# Fitting a nanobody to inosine-5'-monophosphate dehydrogenase

The nanobody covered a patch of inosine-5'-monophosphate dehydrogenase where an extended loop ran beside a helix and short strands. The loop offered threonines, small hydrophobic side chains and backbone available for hydrogen bonding, while the helix displayed a methionine and a tryptophan among acidic residues. All structures and outcomes here were predicted by computation, and none was measured.

Target sequence: MYGTPHTVSDVMTTTVAAVGRRAPFKELVEMMQDWQVSAVPVIEGEGRVVGVVSEADLLPKEELRDDPSDDYRRLRPPSDLAKGEAITAGDLMSSPAVTVRADATLAEAARTMARARVKRLPVVDETGMLEGVVSRADLLKVFLRGDREIQEEVRREIVTPLFPPPDSAVELRVEDGVVTVLGRVRDTSLVPVAARLVRAVEGVVDVRFDLAAGQRAAHV

Starting nanobody: EVQVVESGGGLVQPGGSLRLSCAASGFTSGAIILDVAWYRQAPGNQHERVAIIQPGSVTDYPDSVKGRFTISRDNAKNTGYLQMNSLKSEDTAVYYCARPRPGGPLDEDNDYWGQGTQVTVSS

Predicted structure:
């Protein structure tokens, strides 16, 4: 009886506040403060994600450096936009949105956040419809597992079954959820399977393999 | 202040239909909340969830109403709907709409609730 690997759907927030393209700047600021979020999805139609507005999208860096006001007042509109026209979510958003699927692993979500340099991702279905939001904070619960605990599970459940001694000589290292698999294996064709299985282990952020083929420990 | 108002209840004969509406107001203008849940309570009973719609148009229904009730939403109006067909006397209850607080799951203790709308099914 195995526990299922955690996915984005297990930790995501499904009660998402979103905005349409025409949402004015002032309403975006109010929403971010009222709902305590640093980014909101921009949707259209039945919920198709077309972009994301973040706090960074609301501030020019130069005005932030020169303004000693509190965080709320630092979110003032960029000074070089026309005053007579409302600035909207469609004007400000990052597009296309970087997103993740609900059935993605937590490690996949963490990698996507790191590559895109974002702390929050819209979760979408196969047609791009919003299903939720996952944040870096949502992933933190799985990272409370110690690296030793992760290492023991990976060795027991994956590495030893797939690369058993004496035919293989494999060392595991785990640092901050990054699993490194080193050494020699009899059959490198199993590495893609092992990589997928290790990435599914709770608390794993990524996996790296540095393996060589062809040597069996029993002959030495 | 966030307010949730149910409407569309009434008296109907067995086998009849009703459509309930769940209007929400007082959210920050421009905000779109995709989750809607419908609950019902008959006298002496606890609330029973009878429909939920989540982002991605994912819906769920208990067996007692599956196939007869359909939940939907209109994002532009920030309004949820419950279409109730083939109504039975055991469907008689006060029906409540629940809308979530941002950032949390639907949670009976912390959701925004309306005052309810009475549905009565009798000959």
């Amino acid at each position: 009886m195995y526990g299922t690997p955690h996915t984005v759907s297990d930790v995501m927030t499904t009660t998402v506040a979103a905005v349409g393209r025409r949402a004015p700047f002032k309403e975006l600021v109010e929403m971010m403060q009222d709902w305590q979020v640093s980014a909101v999805p921009v949707i259209e139609g039945e919920g198709r994600v077309v972009g994301v507005v973040s706090e960074a999208d609301l501030l020019p860096k130069e005005e932030l450096r020169d303004d000693p006001s509190d965080d709320y007042r630092r979110l003032r509109p960029p000074s070089d936009l026309a005053k007579g026209e409302a600035i909207t979510a469609g004007d400000l958003m990052s597009s296309p949105a970087v997103t993740v699927r609900a059935d993605a692993t937590l490690a996949e979500a963490a990698r996507t956040m790191a590559r895109a340099r974002v702390k929050r991702l819209p979760v979408v279905d196969e047609t791009g419809m919003l299903e939720g939001v996952v944040s870096r904070a949502d992933l933190l619960k799985v990272f409370l597992r110690g690296d030793r605990e992760i290492q023991e599970e990976v060795r027991r459940e994956i590495v030893t079954p797939l690369f058993p001694p004496p035919d293989s000589a494999v060392e595991l290292r785990v640092e901050d959820g990054v699993v490194t698999v080193l050494g020699r294996v009899r059959d490198t064709s199993l590495v893609p399977v092992a990589a997928r299985l290790v990435r599914a282990v709770e608390g794993v952020v990524d996996v790296r393999f540095d393996l060589a083929a062809g040597q069996r420990a029993a002959h030495v | 202040e966030v307010q949730v108002v149910e409407s569309g209840g009434g008296l109907v004969q067995p086998g009849g239909s009703l459509r309930l509406s769940c209007a929400a107001s007082g959210f920050t203008s421009g905000a779109i909340i995709l989750d809607v849940a419908w609950y019902r309570q008959a006298p002496g009973n606890q609330h029973e969830r009878v429909a939920i719609i989540q982002p991605g148009s994912v819906t769920d229904y208990p067996d007692s109403v599956k196939g007869r009730f359909t939940i939907s939403r209109d994002n532009a109006k920030n309004t949820g709907y419950l279409q109730m067909n083939s109504l039975k006397s055991e469907d008689t209850a006060v029906y409540y709409c629940a809308r979530p607080r941002p950032g949390g799951p639907l949670d009976e203790d912390n959701d925004y609730w309306g005052q309810g709308t009475q549905v009565t099914v009798s000959s």

In the starting model, the nanobody's first binding loop, CDR1, stretched from the target's loop around A18 to its helix at E27, M31 and W35. CDR2 met target T14, L130 and E131, and CDR3 rested on target T15 and W35. Each candidate was made from the best design so far and compared with it.

1. G30L, in CDR1, ranked worse than the starting design and was dropped. Glycine had lightly brushed target A18, V19, G20 and E27, and with leucine the nanobody could not be placed reliably. A bulky hydrophobic side chain probably did not fit between the target's loop and helix.

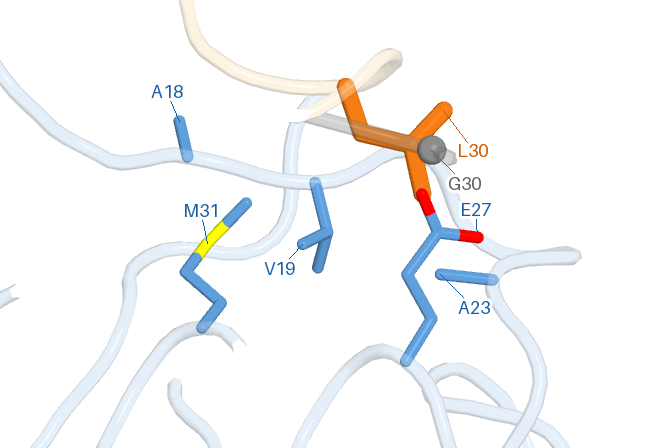
G30L is shown near target A18, V19, A23, E27 and M31, with the old side chain in gray, the new one in orange and target residues in blue. These views use one predicted model apiece and draw its polar contacts as dashes; some don't hold up in repeat predictions, and the text doesn't count them.

2. L106F, in CDR3, was predicted to bind better and was carried forward. Both leucine and phenylalanine only grazed target T15, so direct contact did not explain the gain. Elsewhere, new contacts included a backbone hydrogen bond between binder L34 and target V16, and binder P102 replaced I33 against target A17, although binder T28 lost its hydrogen bond to target D34. The benefit may have come from the loops settling differently.

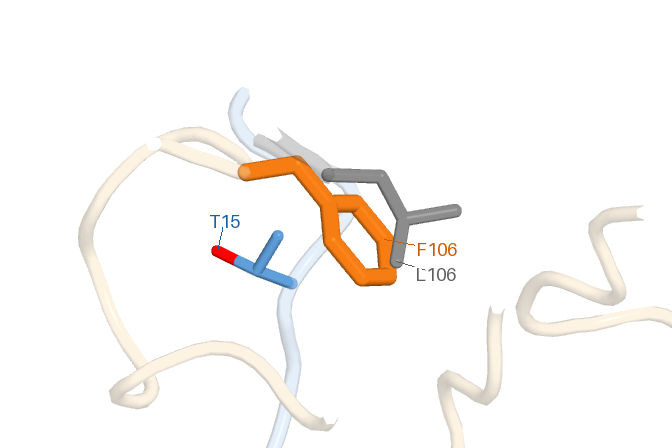
L106F is shown beside target T15.

3. A31Y/Q54S, spanning CDR1 and CDR2, ranked far worse. Alanine had nestled against target M31 and W35, and glutamine had hydrogen-bonded to target T14. The candidate gave no dependable model of the complex. Tyrosine may have crowded the helix, or serine may have been too short to reach the threonine, but the two effects could not be separated.

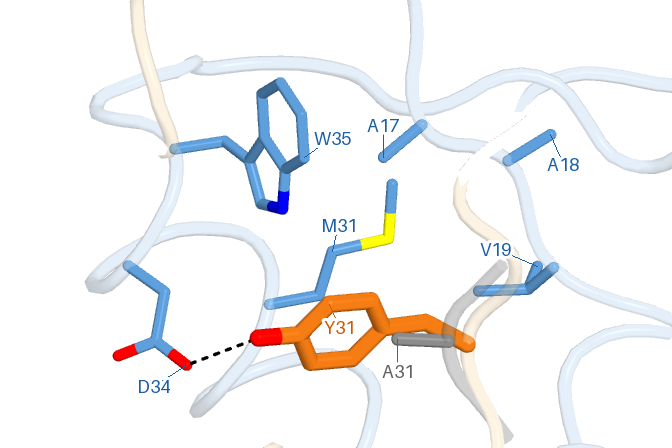
A31Y is shown with target A17, A18, V19, M31, D34 and W35.

4. A31L alone was computed to be unfavorable. Leucine kept alanine's contacts with target M31 and W35, but hydrogen bonds disappeared between binder L34 and target V16 and between binder Y112 and target W35. The larger side chain seemed to fit only by disturbing other parts of the interface.

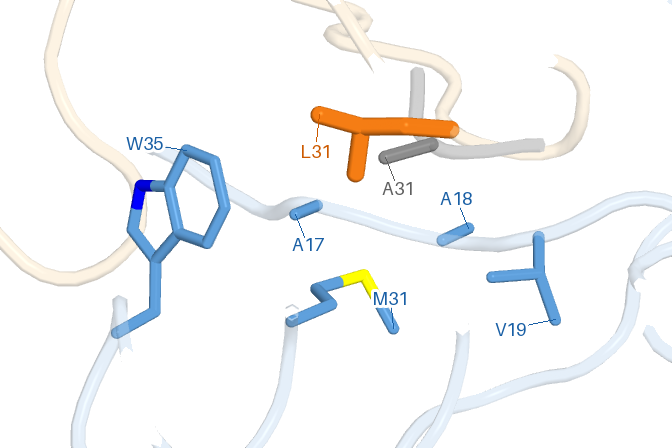
A31L appears among target A17, A18, V19, M31 and W35.

5. D35A, in CDR1, was predicted to stabilize the complex and joined L106F in the best design so far. Aspartate had touched target T15 and hydrogen-bonded to the backbone of target V16, whereas alanine made no lasting contact. Binder T28 gained a hydrogen bond to target E27, though binder D74 came near the like-charged target E46. Stripping water from a carboxylate is costly, and aspartate's hydrogen bond may not have repaid that cost.

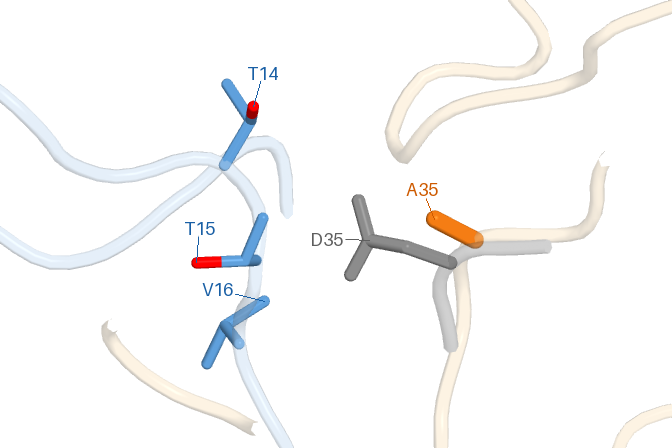
D35A is shown next to target T14, T15 and V16.

6. G30S/G56H left the ranking essentially unchanged and was not kept. In CDR1, serine replaced glycine's glancing contacts with packing against target A23 and hydrogen bonds to target E27. In CDR2, histidine leaned on target E131 but lost glycine's backbone hydrogen bond with target L130. A gain at one site may have offset a loss at the other.

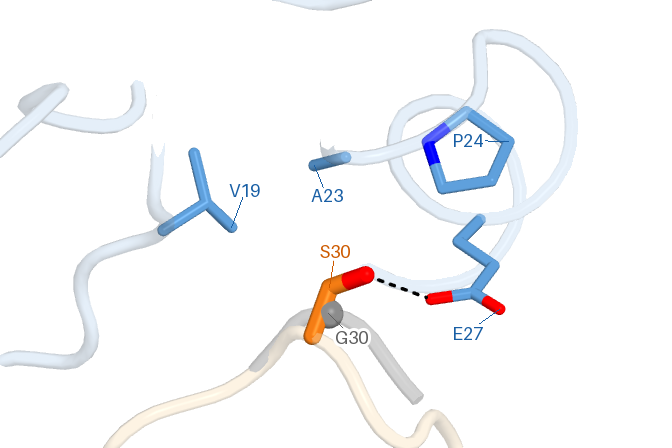
G30S appears with target V19, A23, P24 and E27.

7. L34N, in CDR1, was predicted to destabilize the complex severely. Leucine had lain against target V16 and L130, and no trustworthy binding arrangement emerged with asparagine. A polar amide was probably a poor partner for these hydrophobic residues.

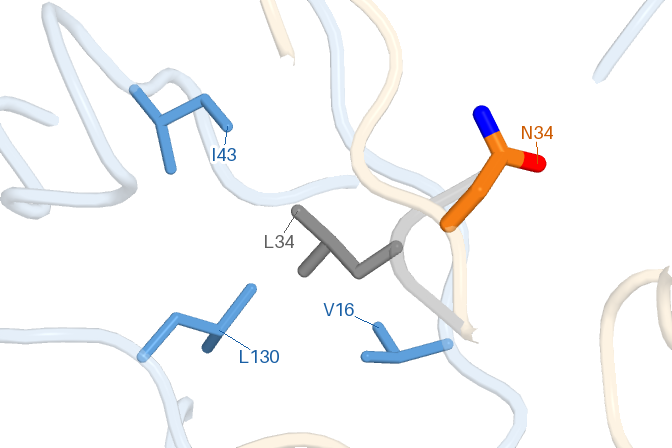
L34N is laid onto the earlier design's pose, beside target V16, I43 and L130.

8. With P102W in CDR3, the nanobody was predicted to bind far worse. Proline had fitted against target A17 and W35, while the new candidate's placement was uncertain. Tryptophan adds considerable bulk and removes proline's restraint on the backbone, and either change could have upset the loop.

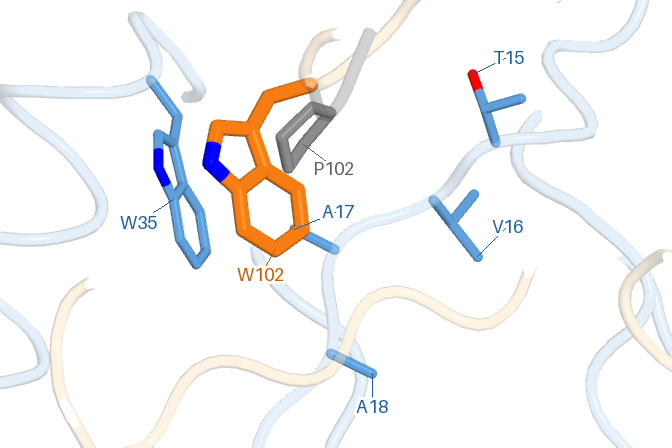
P102W is shown with target T15, V16, A17, A18 and W35.

9. Q54T, in CDR2, ranked far worse. Glutamine's hydrogen bond to target T14 vanished, and threonine found no consistent partner. Threonine can also form hydrogen bonds, but it is shorter and branched, which suggested that reach mattered here.

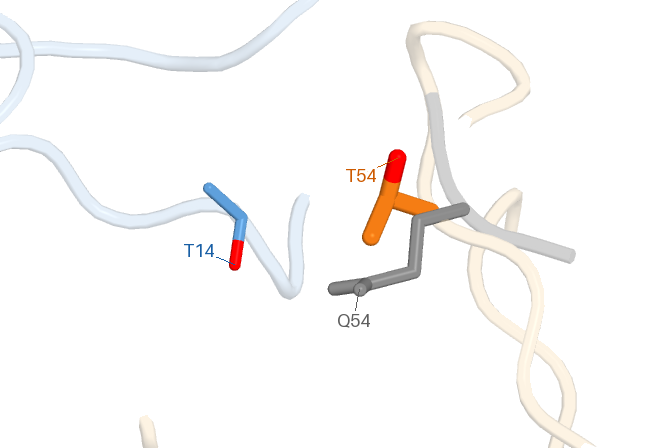
Q54T appears beside target T14.

10. P55Q, also in CDR2, was computed to be strongly unfavorable. Proline had sat against target T14, V16 and E131, and with glutamine the prediction settled on no clear complex. The compact ring probably supplied both a close fit and a loop shape that a flexible polar side chain could not maintain.

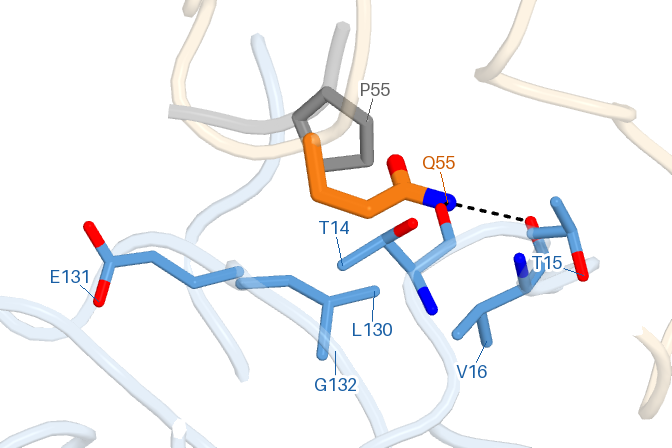
P55Q is shown among target T14, T15, V16, L130, E131 and G132.

11. I32V/G104H ranked about level with the best design so far and was set aside. In CDR1, valine preserved the backbone hydrogen bond with target A18 but lost isoleucine's contact with target I43. In CDR3, histidine retained glycine's backbone hydrogen bond to target T15. Binder S29 gained contact with target A23, while binder A31 lost contact with target W35. The pair may have been tolerated because both positions bonded through their backbones.

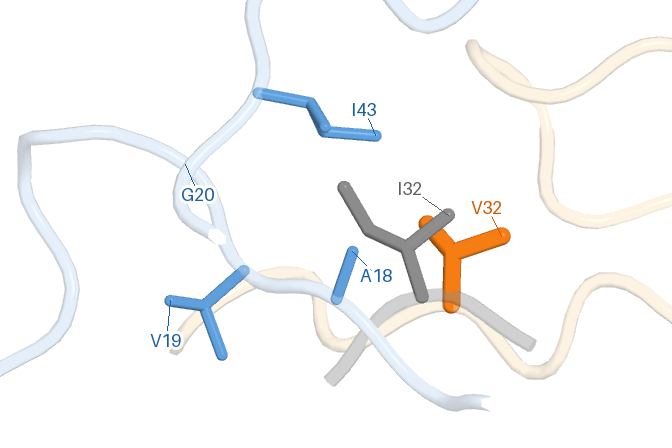
I32V appears with target A18, V19, G20 and I43.

12. F27H/G30S, both in CDR1, ranked better and was carried forward. Histidine traded phenylalanine's packing against target W35 for a hydrogen bond to target D34, and binder V2 now met that tryptophan. Serine again touched target A23 and hydrogen-bonded to target E27, which binder T28 released. Polar side chains plausibly suited the acidic helix, but neither substitution was tested alone, so the credit belonged to the pair.

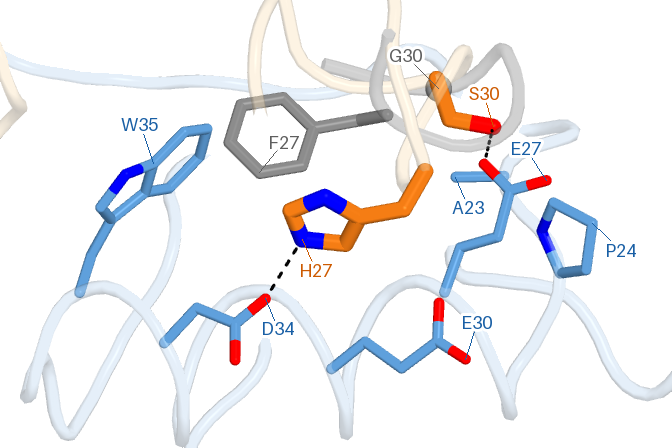
F27H and G30S are shown with target A23, P24, E27, E30, D34 and W35.

13. T28R, in CDR1, was computed to be roughly neutral and was not adopted. Arginine kept threonine's contact with target M31, reached target W35 and formed a salt bridge with target D34. However, binder H27 lost its hydrogen bond to that aspartate, so one interaction may simply have replaced another.

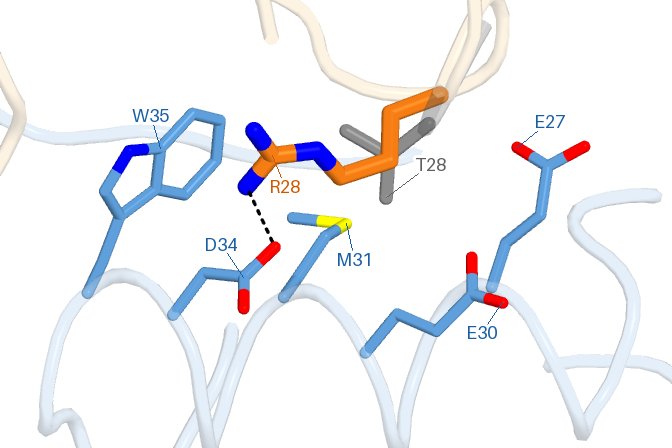
T28R appears alongside target E27, E30, M31, D34 and W35.

14. L34I, in CDR1, was predicted to bind worse. Isoleucine made a backbone hydrogen bond with target V16 but gave up leucine's packing against target L130. Binder I32 also lost contact with target I43, although binder F106 settled against target T15. Together with L34N, this suggested that the site needed leucine's shape as well as its hydrophobicity.

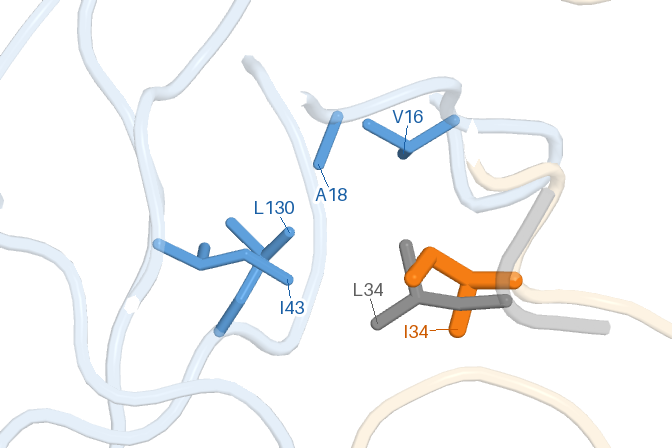
L34I is shown with target V16, A18, I43 and L130.

15. R101I, in CDR3, made no appreciable difference to the ranking and was left out. Arginine had hydrogen-bonded to the backbone of target D34 and lain against target W35, whereas isoleucine only skimmed target T15 and W35. Binder H27 lost its bond to target D34 as well. The contacts did not explain why these losses were tolerated.

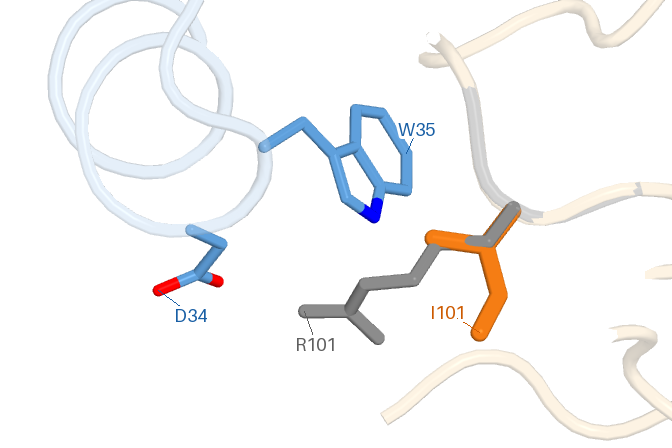
R101I appears near target D34 and W35.

The best design overall was candidate 12, carrying F27H/G30S/D35A/L106F. It ranked far better than the starting nanobody, and its interface was predicted with confidence.

Final nanobody: EVQVVESGGGLVQPGGSLRLSCAASGHTSSAIILAVAWYRQAPGNQHERVAIIQPGSVTDYPDSVKGRFTISRDNAKNTGYLQMNSLKSEDTAVYYCARPRPGGPFDEDNDYWGQGTQVTVSS

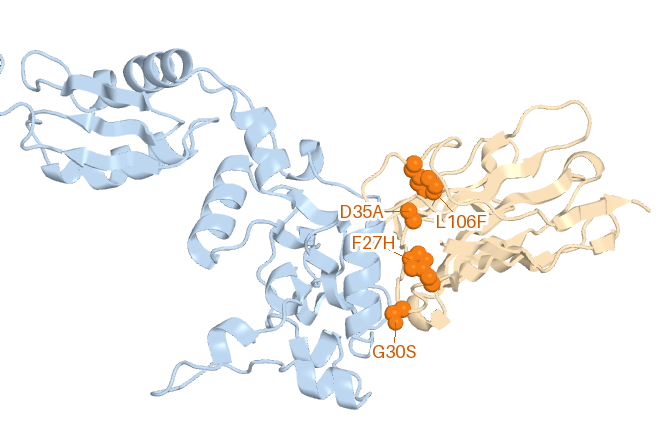
The whole final complex is shown with the target in pale blue, the binder in pale orange and the side chains that differ from the start as orange spheres.

Against this target, the predictions favored a binder that paired its backbone with the target's loops and surrounded W35 on the target's helix. Binder I32, G56 and G103 made backbone hydrogen bonds with target A18, L130 and T15, respectively, while binder V2, A31, I33, R101, P102 and Y112 gathered around the tryptophan.

Among the binder side chains compared, the predictions preferred a small alanine at 31, leucine at 34, a long polar glutamine at 54 and prolines at 55 and 102. They also favored alanine over aspartate at 35, phenylalanine over leucine at 106, and histidine at 27 together with serine at 30 facing the acidic helix. They argued against bulk at 30, 31 and 102, a polar or differently branched residue at 34, a shorter side chain at 54 and the loss of either proline. An added hydrogen bond or salt bridge was no guarantee of better predicted binding when existing contacts were lost along with it.